Target, a HEAT repeat domain-containing protein from Pseudomonadota: MSGLYEKAEFALRANDSAAFWAALAGVDAHMTAPLLARLLLEDWHEEHEDIVFELGLIGENCATSAIAQAAQKNFEYLVRWGNLEEFQRKCAYALARIGSGDSKVALELMAQQFDTGVSKYAEEGLRHWAVPVKKRG

Starting nanobody binder, numbered sequentially: QVQLQESGGGLVQAGGSLRLSCAASGFTYPIPEMGWYRQAPGKEREFVAAIYWSGVTDYADSVKGRFTISRDNAKNTVYLQMNSLKPEDTAVYYCAASRIRPGSEEYYWGQGTQVTVSS

Predicted complex (target, then binder):
């Protein structure tokens, strides 16, 4: 575990996405959630939608605070491409999928905001609490 | 450029097993969803199995309990272990990878590998 965090920490400080993911390869996904949560809050990469979706699948409560914070961020590339609301929806669904007491509180706080994206999707997440895995066509 | 290279197809008798492999290279992002689809002659391509970077899996009902998908993230390789094969499993099997991107969801496809199950 300490070697994992040292390699991942070095990659984070170097803004090196490839090295970060290499450090996590072969590690049990549940053990990676704290590090993925840290990468989620970094703004130097364009992997936020992928990370938040995976954190919801992993389902570890330790990611709850980071997902709630990320939902409030206006990551530049998501704004530029008109995809920020889709990211906010993914954050809300990830919190609903985690299904913890903390993640429910996070959704409830987000639902109280005057933001059409964040509050709208937080309400949707609360309605669909314990969101199932992505539907396949 | 993204490349998906399948291997492991072939001819097998009903009740037999095959293991498909798909090696991925050239991704500009590190954590694609990977999976397998299949297409029998005269039919539409259908979902078989998928696996996320985290190891979470999903299966079509028709293959649950018989097929197992797995991945090796260090090798960017996905596998499909197919057991208890039936003639209706006969199809071209395509490796697929996708990423949720701003503005669109893109799928990348392999060339396909033929699986033929004789009775």
């Amino acid at each position: 575990m300490s070697g994992l965090y040292e390699k991942a920490e070095f990659a984070l400080r170097a803004n090196d996405s490839a090295a970060f993911w290499a450090a996590l390869a072969g590690v049990d996904a549940h053990m990676t959630a704290p590090l993925l949560a840290r990468l989620l809050l970094e703004d130097w990469h364009e992997e936020h939608e992928d990370i938040v979706f995976e954190l919801g699948l992993i389902g570890e409560n330790c990611a709850t605070s980071a997902i709630a914070q990320a939902a409030q961020k206006n990551f530049e590339y998501l704004v530029r491409w008109g995809n920020l609301e889709e990211f906010q929806r993914k954050c809300a669904y990830a919190l609903a999928r985690i299904g913890s007491g903390d993640s429910k509180v996070a959704l409830e706080l987000m639902a109280q905001q005057f933001d059409t994206g964040v509050s709208k999707y937080a309400e949707e997440g609360l309605r669909h609490w314990a969101v199932p895995v992505k539907k396949r066509g | 450029q993204v490349q998906l290279q399948e291997s492991g197809g072939g001819l097998v008798q009903a009740g037999g097993s095959l293991r498909l492999s798909c090696a991925a290279s050239g991704f500009t992002y590190p954590i694609p969803e990977m999976g397998w689809y299949r297409q029998a002659p005269g039919k539409e391509r259908e979902f078989v199995a998928a696996i996320y970077w985290s190891g979470v899996t999903d299966y079509a009902d028709s293959v649950k309990g018989r097929f197992t998908i797995s991945r090796d993230n260090a090798k960017n390789t996905v596998y499909l272990q197919m057991n208890s094969l039936k003639p209706e499993d006969t199809a071209v099997y395509y490796c697929a990878a996708s990423r949720i991107r701003p503005g669109s969801e893109e799928y990348y496809w392999g060339q396909g590998t033929q699986v033929t199950v004789s009775s």

All structures and binding outcomes here are computed from modelled interfaces, not measured.

## Mutant 1

Is predicted binding increased, decreased or unchanged by the binder edits Y29→F + I31→L + D58→E + P102→G?

Result: Increased, and the edits carry forward. In CDR3, G102 gives up proline's packing against target Y77, W81 and N83. E58 keeps the salt bridge to target R136, F29 grazes target E47, and position 31 still has no stable contact. These contacts do not explain the gain.

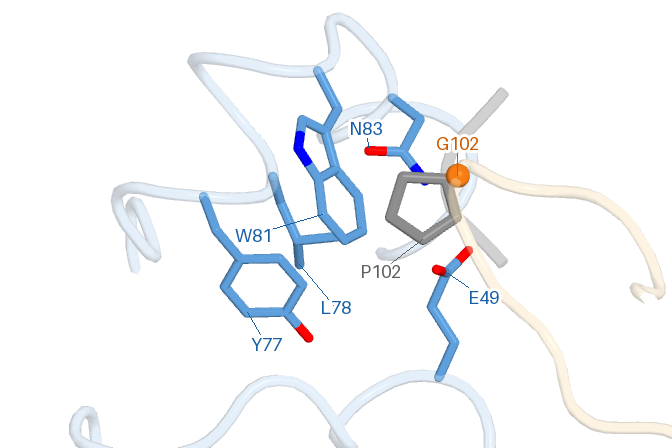
P102→G near target Y77, W81 and N83, with the old side chain gray, the new one orange and target residues blue. The close-ups each come from a single predicted structure, whose polar contacts are dashed; the text counts only contacts that most of the models share.

## Mutant 2

What is the expected outcome of I100→E relative to the best design so far?

Result: Binding is likely improved, and the edit is kept. Isoleucine lay against a largely charged patch, target E49, D50, F53 and K90. Glutamate forms a salt bridge with that lysine, which probably outweighs its closeness to acidic target E86. Binder R101 also gains a salt bridge to target D50.

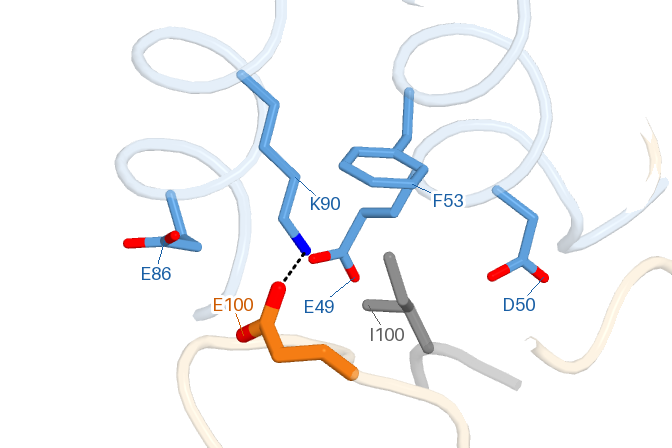
I100→E among target E49, D50, F53, E86 and K90.

## Mutant 3

If only predicted improvements are worth making, does P30→F + L31→W + E33→Q + W53→H qualify?

Result: It doesn't; predicted binding goes down. Neutral Q33 loses the salt bridges to target K134 and R136, H53 loses target L24, T32 and L36, and W31 loses target W21 and D50. New packing of F30 against target D50 and E54 apparently cannot compensate.

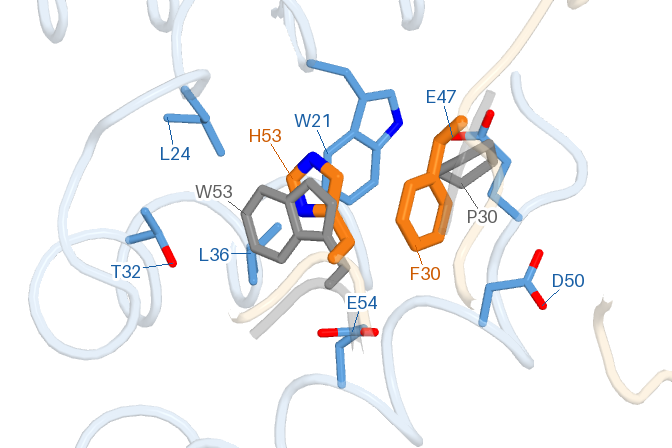
W53→H and P30→F near target W21, L24, D50 and E54.

## Mutant 4

Does P30→K + Y52→V + R99→H + R101→H gain or lose affinity?

Result: It loses much of its predicted affinity and cannot be placed reliably on the target. Binder Y52 had lain against target F53, L57 and V133, and both arginines had paired with target D50. Small valine and mostly neutral histidines are probably poor substitutes.

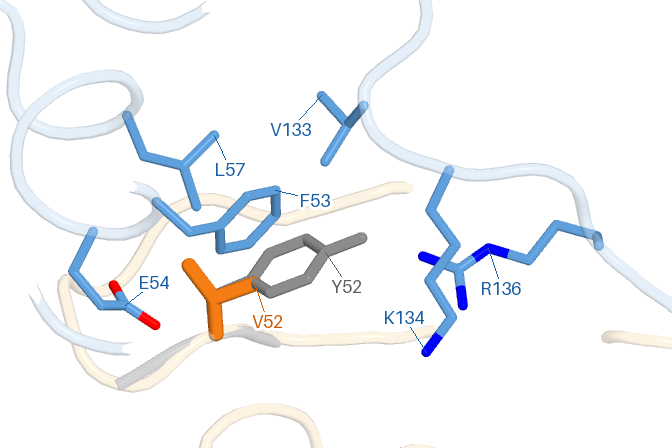
Y52→V laid onto the earlier design's pose, near target F53, L57, V133 and R136.

## Mutant 5

Does the nanobody bind better with P32→Y + W53→F + E58→D + S104→R?

Result: Yes, it is predicted to, and this becomes the best design so far. In CDR2, the smaller F53 gives up target L24, T32 and L36 but rests against target W21 and E54. D58 still pairs with target R136, while Y32 and R104 make no lasting contact. Binder T28, L31 and S54 gain packing, though R101 loses its salt bridge. The loops may settle better, but no single edit can be credited.

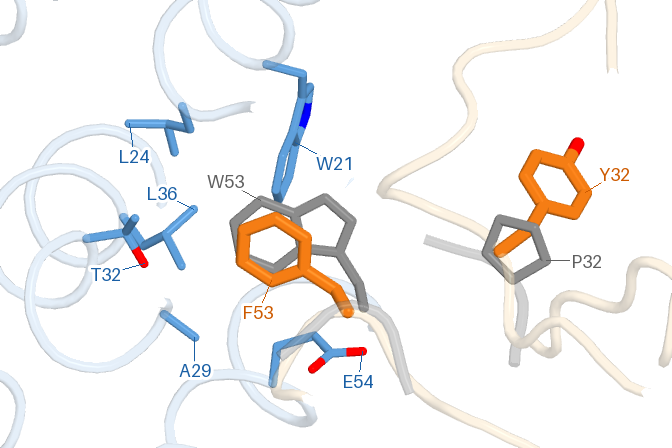
W53→F and P32→Y with target W21, L24, T32, L36 and E54.

## Mutant 6

Does E33→M + F53→R + V56→I + E100→I increase binding, decrease it or leave it unchanged?

Result: Predicted binding is greatly decreased. M33 and I100 forfeit the salt bridges to target K134, R136 and K90. The binder shifts, with R53 pairing with target E47, D50 and E54, and I56 reaching target A29 and I58. New salt bridges do not seem to make up for the original arrangement.

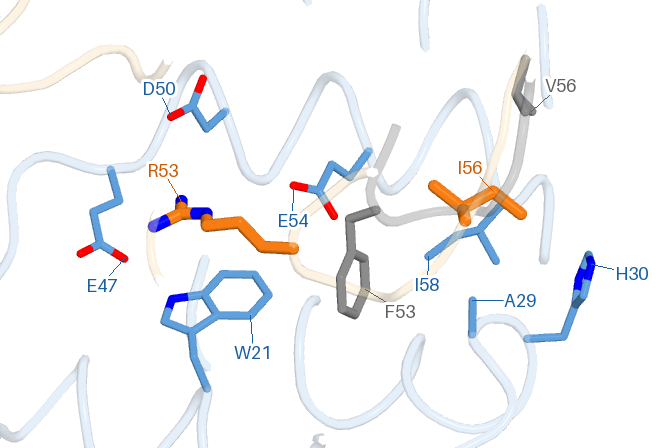
F53→R and V56→I near target W21, A29, E47, D50, E54 and I58.

## Mutant 7

How is Y52→G + S54→T + R101→L + G102→A expected to compare with the best design so far?

Result: Binding is likely severely impaired, and no dependable binding mode emerges. Glycine removes the ring that covered target F53 and L57, while leucine replaces an arginine beside acidic target E46 and E49. The other edits add bulk where the binder hydrogen-bonded to target E54 and E49. Any of these could contribute.

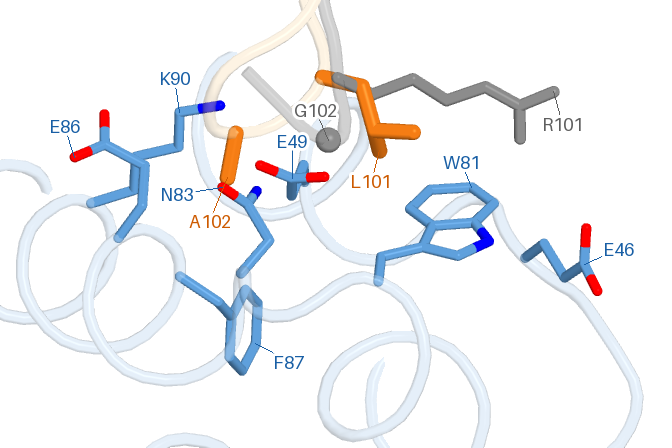
R101→L and G102→A laid onto the earlier design's pose, near target E46, E49, W81 and N83.

## Mutant 8

On a budget reserved for improvements, does P30→V + A50→E + Y52→N + V56→Y qualify?

Result: It doesn't; modelled binding falls sharply. N52 trades tyrosine's broad packing and its hydrogen bond to target R136 for a hydrogen bond to target E54. V30 still touches target W21, E50 pairs with target K134, and Y56 retains target L57 and V133. The missing ring at 52 is thus a plausible cause, although binder E33 also loses target R136.

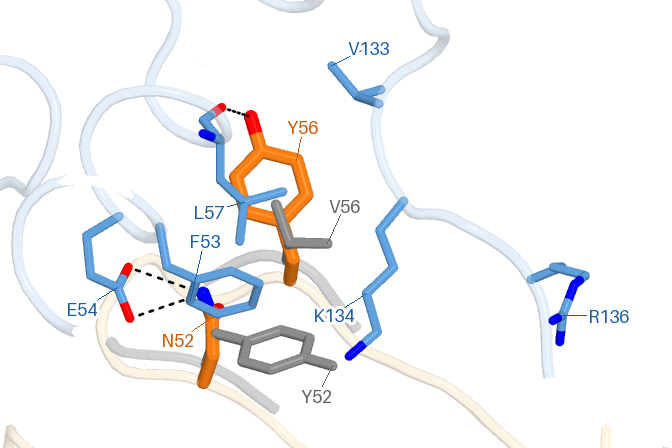
Y52→N and V56→Y near target F53, E54, L57, V133 and K134.

## Mutant 9

Is affinity gained or lost with L31→I + F53→W + E100→I + Y107→P?

Result: Predicted affinity drops. W53 recovers target L24, T32 and L36, but I31 loses target D50 and I100 cannot pair with target K90. Salt bridges from binder E33 to target K134 and binder D58 to target R136 also disappear. The lost charge pairs may outweigh the added packing.

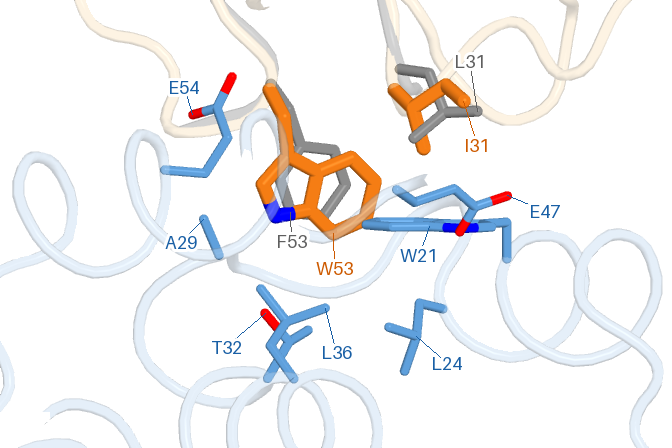
F53→W and L31→I near target W21, L24, T32, L36 and E47.

## Mutant 10

Is binding better with L31→I + F53→R + S54→Y + V56→N?

Result: No, it is predicted to be far worse, with no trustworthy placement of the binder. In CDR2, F53 had rested on target W21, S54 had hydrogen-bonded to target E54, and V56 had met target L57 and V133. Adding charge, bulk and polarity there probably spoils the fit.

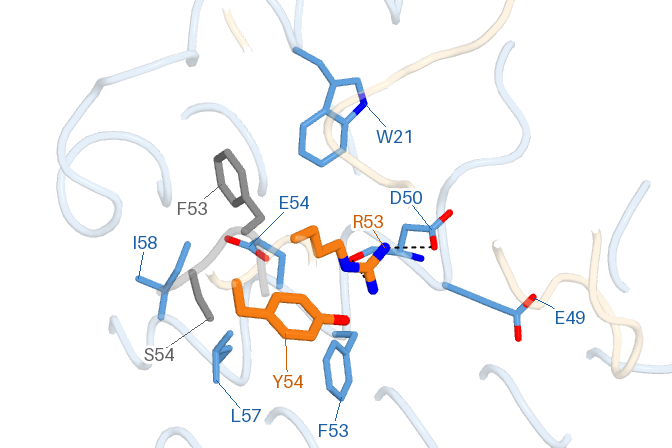
S54→Y and F53→R with target W21, D50, E54 and L57.

## Mutant 11

Is binding increased, decreased or unchanged by T28→Y + F53→T + S54→K + G103→H?

Result: Computed binding is greatly decreased, and the new contacts are too uncertain to read. Binder T28 and F53 had both leaned on target W21. Lysine might seem suited to target E54, but it may be too long to replace serine's close hydrogen bond.

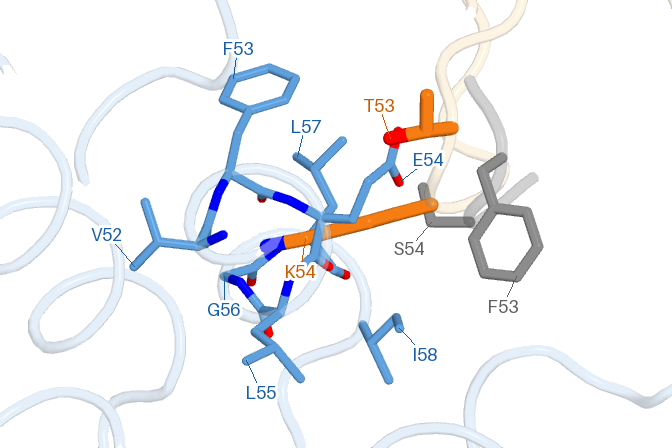
S54→K and F53→T laid onto the earlier design's pose, near target F53, E54, L57 and I58.

## Mutant 12

What is expected of L31→I + E100→I + R104→V + Y107→F against the best design so far?

Result: Binding is likely impaired. I100 only brushes target K90, where glutamate made a salt bridge, and I31 loses target D50. Binder E33 also parts from target K134. Positions 104 and 107 have no stable contact before or after, so the other two edits are likelier causes.

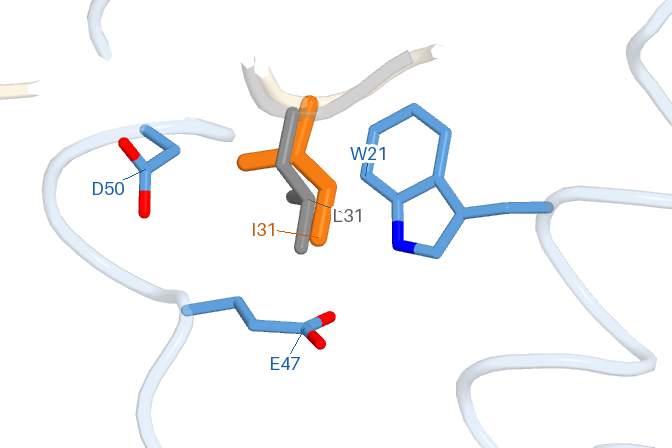
L31→I beside target W21, E47 and D50.

## Mutant 13

If the budget covers only stronger binders, does Y107→L qualify?

Result: It doesn't; predicted binding is about flat, and the edit is not kept. Neither side chain engages the target steadily from this CDR3 position, which probably explains the tolerance.

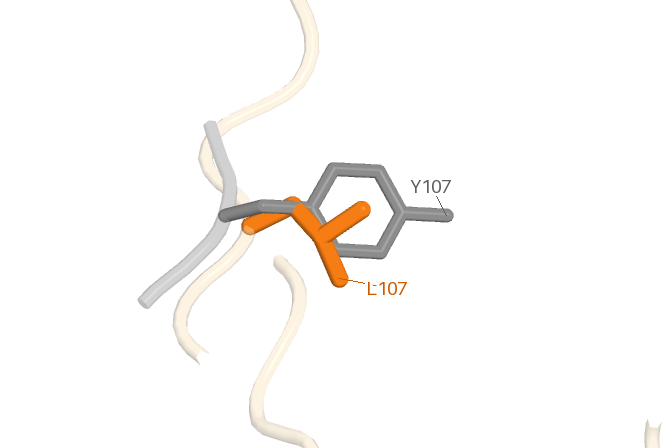
Y107→L, with no target residue close enough to draw.

## Mutant 14

Does F53→K + V56→M + D58→M + E100→Y gain or lose affinity?

Result: It is predicted to lose a great deal. M58 and Y100 give up the salt bridges to target R136 and K90. The binder moves, K53 pairing with target E47 and D50 while M56 reaches target A29 and I58. As in mutant 6, a positive charge at 53 may draw the loop toward the target's acids.

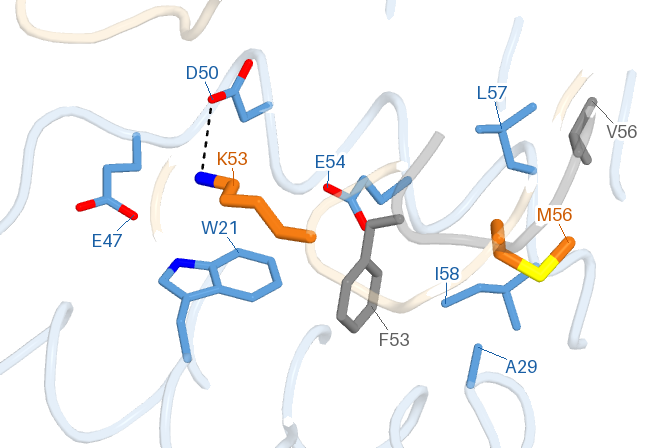
F53→K and V56→M near target W21, A29, E47, D50 and I58.

## Mutant 15

Does the nanobody bind better with T28→G + P30→L + S54→T + E100→F?

Result: No, predicted binding is far worse. T54 packs against target A29, L57 and I58 but lacks serine's hydrogen bonds to target E54. F100 replaces the salt bridge to target K90 with packing. L30 keeps target W21, but binder G28 and F53 lose it. Extra nonpolar contact seems a poor trade for these interactions.

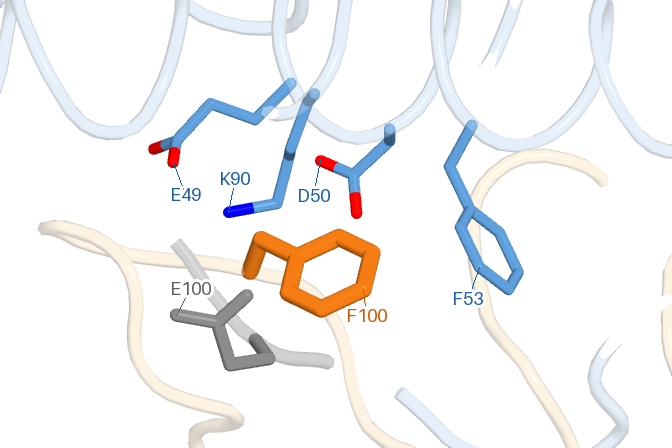
E100→F among target E49, D50, F53 and K90.

## What the predictions favor

The best design overall is mutant 5, predicted to bind far better than the start. It carries Y29→F + I31→L + P32→Y + W53→F + I100→E + P102→G + S104→R, with position 58 back at aspartate.

Final sequence: QVQLQESGGGLVQAGGSLRLSCAASGFTFPLYEMGWYRQAPGKEREFVAAIYFSGVTDYADSVKGRFTISRDNAKNTVYLQMNSLKPEDTAVYYCAASRERGGREEYYWGQGTQVTVSS

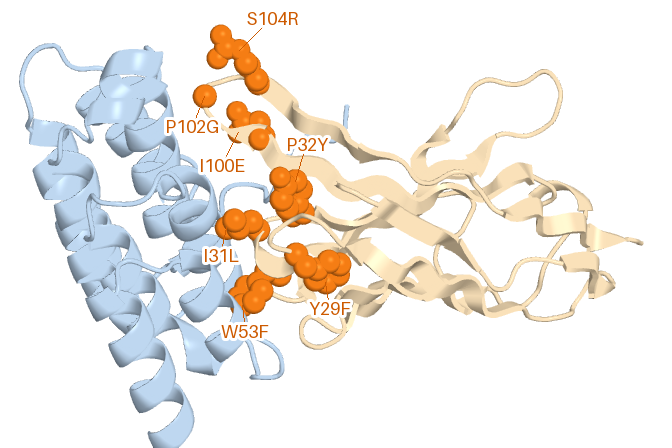
The final complex, with the target pale blue, the binder pale orange and side chains that differ from the start as orange spheres.

The predictions favor acidic binder residues facing the target's basic ones: E33 for target K134 and R136, aspartate or glutamate at 58 for target R136, and E100 for target K90. Only I100→E is shown to help on its own. Binder R99 and R101 suit the acidic patch of target E46, E49 and D50.

They also favor a closely fitted CDR2: tyrosine at 52 over target F53, L57 and V133, an uncharged aromatic ring at 53 against target W21, a small serine at 54 hydrogen-bonding to target E54, and valine at 56 beside target L57. In CDR1, T28, P30 and L31 gather around target W21.

The changes to avoid appear to be shrinking binder Y52, placing a positive charge at 53, enlarging S54 and neutralizing the salt-bridging residues, though each warning rests on mutants with several edits.